A leucine on a loop of the target, with an aspartate right beside it, is the landmark of this binding site. The target is a pyridoxamine 5'-phosphate oxidase N-terminal domain-containing protein from Endozoicomonas, and the binder is a 67-residue minibinder. Every structure and outcome here is computed, not measured, with changes in binding reflecting how a model rates each variant's predicted interface.

Target sequence: MSNKTSASELLRENPYCVLSTCHANSPWITPLLYAYDEHWNLYWISSIKSHHSEFLSKNPNAVAIVYQEPDYGRETSALYIEGTVEICNDASSVMTALKHYSVRTESGFSNAPEDYLLDSPCRFYKLTTHKAQSLGEAQWDNNLLIDRRVEVEIP

Starting binder: DQEIIEESFAKIKKHIKDDDPEKAIKILIKLKKNKDLTDLQKQKIIVIFEIIALEFGLEEEIKKAMN

That leucine is L118, and it and all other residues numbered above 90 belong to the target. The binder meets the site mainly through its third helix, with help from its first. Each candidate makes one change to the parent, the best design so far.

What happens with L40R, where the binder's third helix rests a leucine against L118 and D119? The change is disfavored by the calculation. The model cannot place this candidate with confidence, so no new contacts can be read from it, and any pairing of arginine with D119 remains speculation.

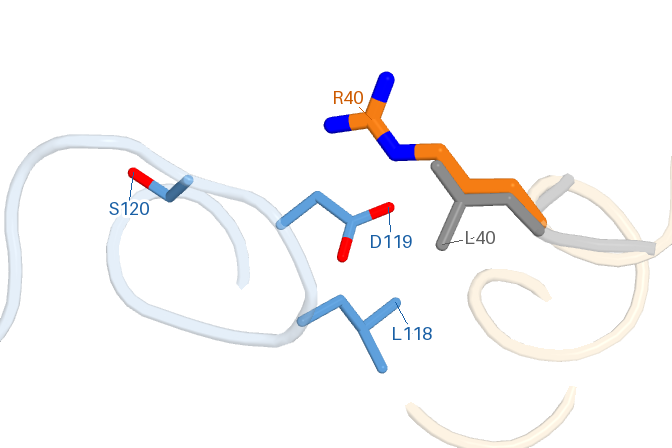
L40R near L118, D119 and S120, with the old side chain in gray, the new one in orange and target residues in blue. Each close-up shows one of several predicted models, with close polar atoms joined by dashes; the text follows the consensus of the predictions, so the two can differ.

How about V47L, which lengthens a third-helix valine that touches L118? Predicted affinity is higher, and this candidate becomes the parent. The leucine keeps L118 and also reaches E114 and L117, probably because its extra carbon spans a gap that valine leaves open.

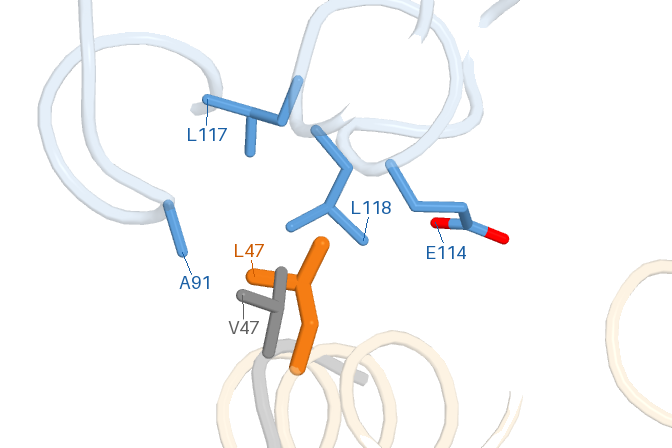
V47L with the target's A91, E114, L117 and L118.

What does E50D do to a glutamate on the same helix that only grazes A91? It is predicted to be damaging. The aspartate has no lasting contact with the target, although the binder's E55 now meets M95. Aspartate is generally less comfortable in a helix than glutamate, which may contribute.

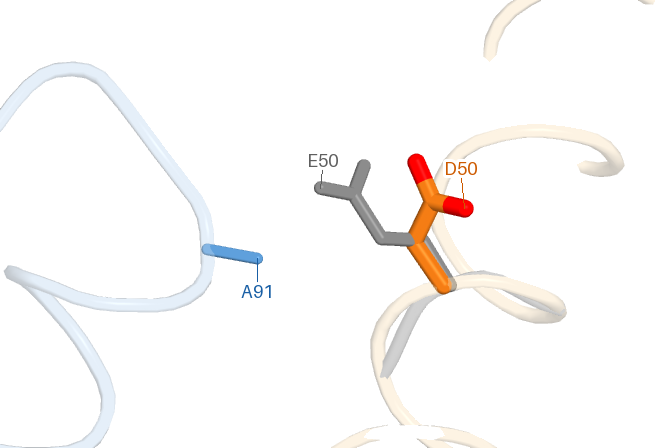
E50D beside the target's A91.

And I51A, which trims an isoleucine lying against P113 and E114? This is predicted to destabilize the complex. Alanine retains P113 but loses E114, and the binder's E55 again settles against M95. The likely cost is the lost nonpolar surface in the middle of the interface.

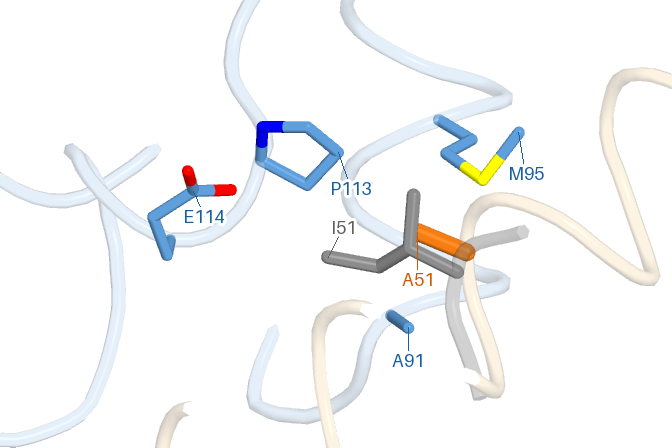
I51A among the target's A91, M95, P113 and E114.

What comes of L47I, an isomer swap for the leucine touching E114, L117 and L118? The candidate is inferior by the score. Isoleucine holds L117 and L118 but lets go of E114, even as the binder's I51 picks up M95. Like valine, it branches close to the backbone, suggesting that leucine's more distant fork fits better.

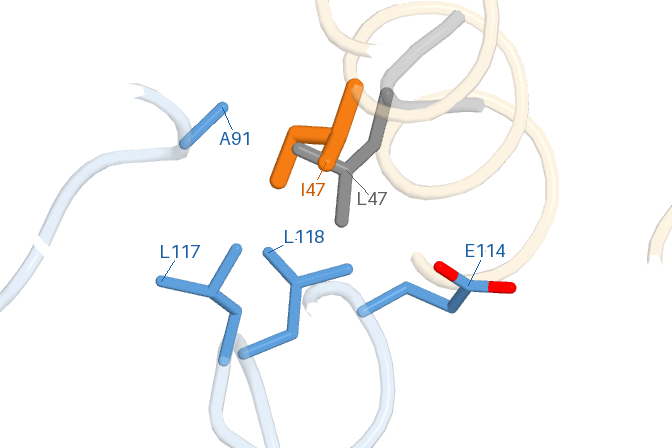
L47I with the target's A91, E114, L117 and L118.

How does E50R fare, reversing the charge of the glutamate that skims A91? Predicted affinity is lower. Arginine makes only the same marginal contact, and the binder's Q43 slips off L118. With both a shorter acid and a long base falling behind, charge alone seems not to be the explanation.

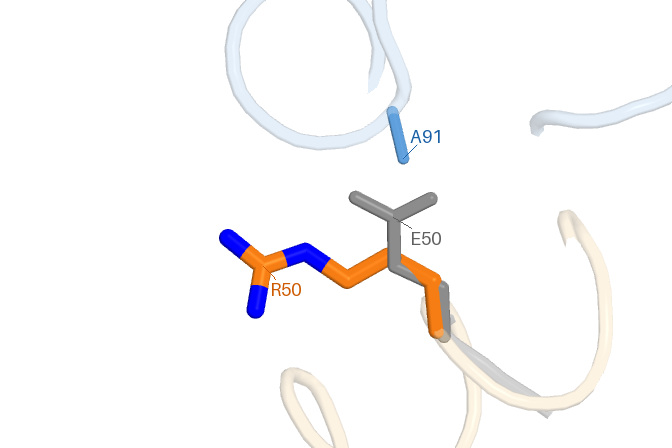
E50R beside the target's A91.

What about I48F, an aromatic ring in place of a third-helix isoleucine that leans on E114? The calculation favors it, and it joins L47 in the parent. Phenylalanine still contacts E114, while elsewhere the binder's L54 gains A91 and its K13 loses A112. The ring may cover the glutamate's carbon chain more fully or reseat the binder a little.

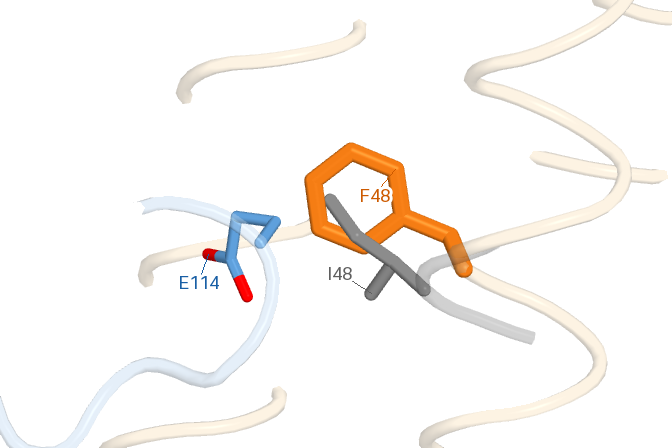
I48F against the target's E114.

What does the same ring do in L40F, replacing a leucine that now touches only D119? It is predicted to be severely damaging. Phenylalanine reaches both L118 and D119, but the binder's Q43 loses L118. The bulky ring may crowd its neighbor away from the loop, a reminder that touching more residues need not mean fitting better.

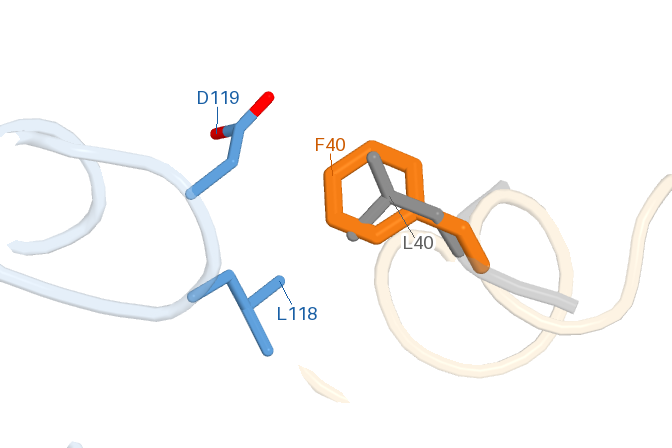
L40F next to the target's L118 and D119.

Where does K44I lead, given that this third-helix lysine lies along L118 and forms a salt bridge with D119? Predicted affinity is far lower. Isoleucine preserves the L118 contact but cannot pair with an acid. Lysine probably suits this spot because it offers a nonpolar stem to the leucine and a positive tip to the aspartate.

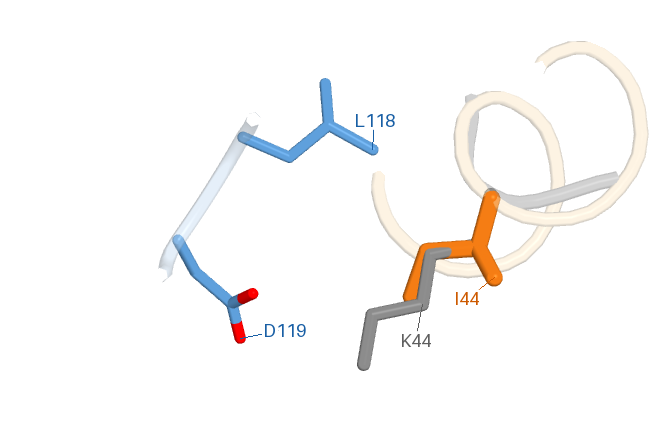
K44I next to the target's L118 and D119.

Over on the first helix, what follows from K13R, where the parent's lysine forms salt bridges with E114 and D115? The change is predicted to stabilize the complex and is carried forward with L47 and F48. Arginine keeps the E114 bridge, gives up D115 and rests against A112. Its broad, flat charged group may be better at pairing and packing at once.

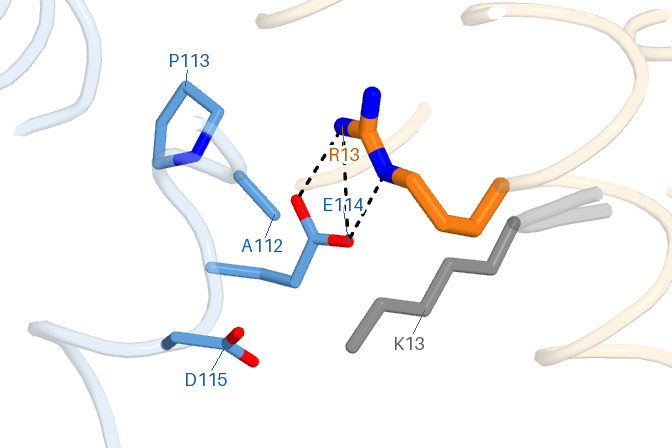
K13R with the target's A112, P113, E114 and D115.

Does I46D matter, putting an acid in place of a third-helix isoleucine with no stable target contact? It is predicted to be tolerated, with essentially no shift, and the parent stays. The aspartate does not engage the target either, which likely explains the indifference.

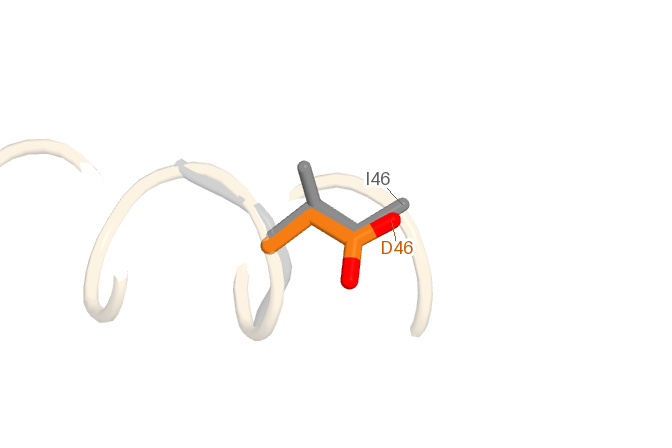
I46D, with no target residue close enough to be drawn.

What about L40I, which reshapes the leucine touching D119? The calculation rates the two about equally, so leucine remains. Isoleucine makes the same contact. Set beside arginine and phenylalanine, it suggests that this position prefers a medium-sized aliphatic side chain, with some freedom in branching.

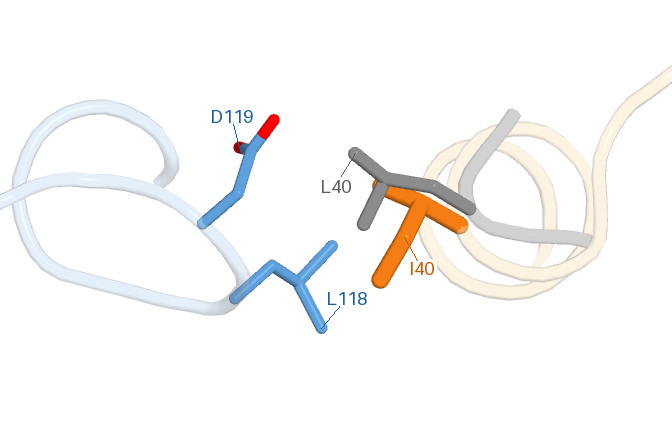
L40I next to the target's L118 and D119.

What is the effect of R13Q on the arginine that touches A112 and pairs with E114? It is strongly disfavored by the calculation. Glutamine lies against E114 and hydrogen-bonds to it, but the salt bridge and the A112 contact are gone. A shorter, neutral side chain appears to be a poor substitute for a cation on this acidic patch.

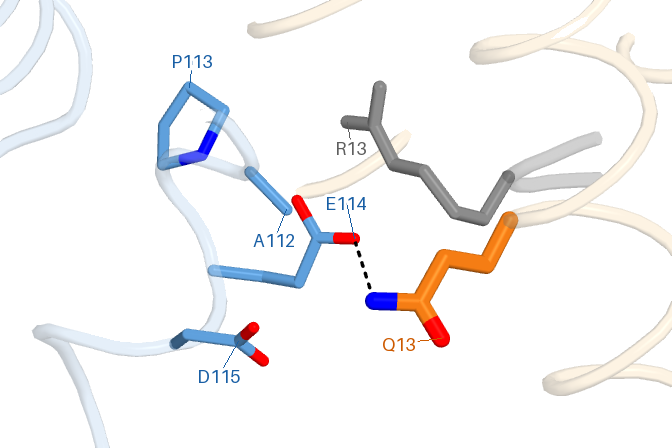
R13Q with the target's A112, P113, E114 and D115.

How does E50Y turn out, with a large ring replacing the glutamate at the fringe of A91? It is inferior to the parent by the score. Tyrosine finds no persistent partner on the target. The contacts do not explain why glutamate outperforms aspartate, arginine and tyrosine here.

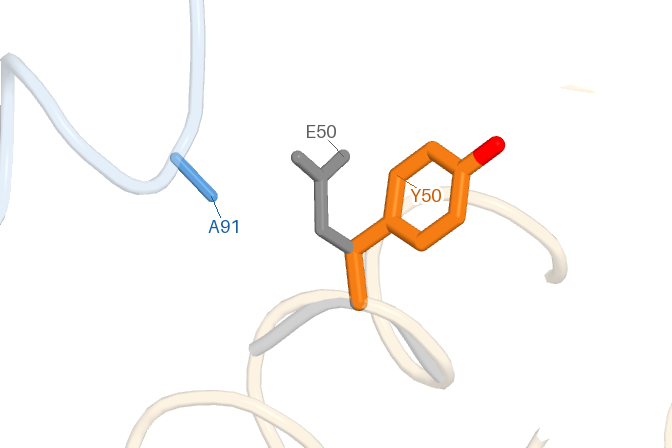
E50Y beside the target's A91.

What does Q43R bring to the third-helix glutamine resting on L118? Predicted affinity is about unchanged, and the parent keeps glutamine. Arginine also lies on L118 and forms no salt bridge, so the contact probably depends on the carbon stem that both side chains have.

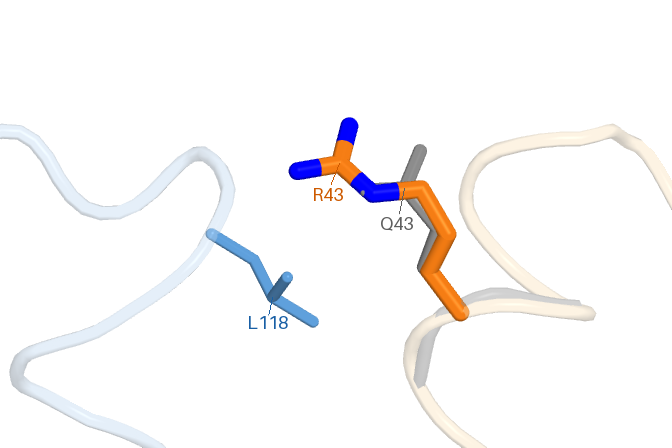
Q43R against the target's L118.

And E55L, which puts a nonpolar residue where a third-helix glutamate just brushes M95? This is predicted to destabilize the complex. Leucine does settle against the methionine, a chemically natural match, so the contacts leave the result unexplained. The glutamate's charge may be useful in ways they do not show.

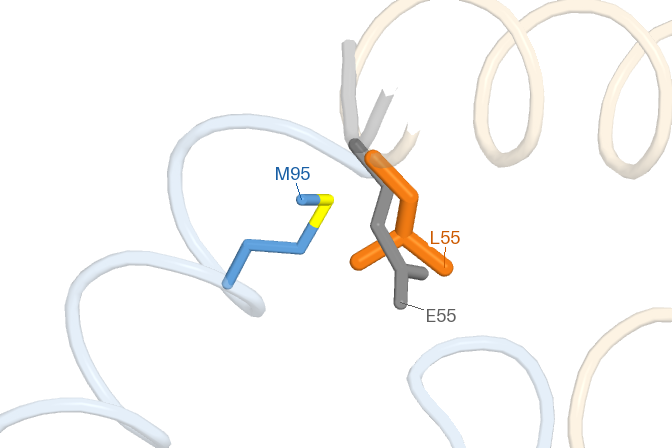
E55L beside the target's M95.

The best design overall combines V47L, I48F and K13R. It is far superior to the starting binder by the score, and its interface is modelled with confidence.

Final binder: DQEIIEESFAKIRKHIKDDDPEKAIKILIKLKKNKDLTDLQKQKIILFFEIIALEFGLEEEIKKAMN

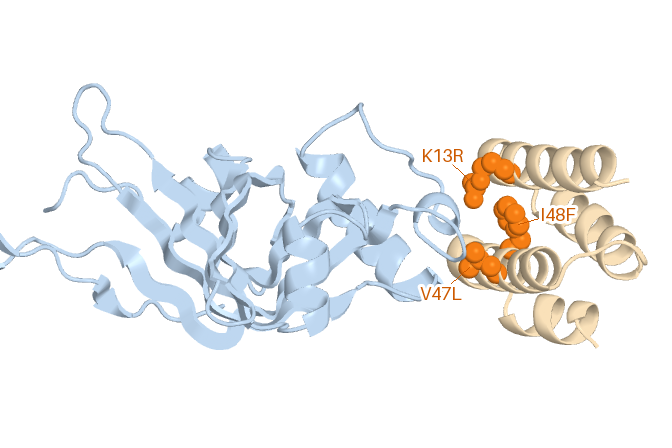
The final complex, with the target in pale blue, the binder in pale orange and the side chains that differ from the start as orange spheres.

For this target, the predictions favor a helix with well-fitted nonpolar side chains at its center. Leucine is preferred over valine or isoleucine at binder position 47, where it finally touches A91, E114, L117 and L118. Phenylalanine at 48 rests on E114, and isoleucine at 51 covers P113 and E114 where alanine falls short. L54 completes the strip against A91, S92 and M95, though it is never varied. Position 40 suits leucine or isoleucine, and position 43 accepts glutamine or arginine against L118.

The calculation also favors positive charges by the target's acids: arginine at binder position 13 for E114, and lysine at 44 near D119, although that salt bridge appears in only some of the models. The largest predicted losses come from neutralizing either position or putting phenylalanine at 40, where arginine is also disfavored. Position 46 tolerates an acid, while the glutamates at 50 and 55 are predicted to be better than every replacement tried, despite their faint contact with the target.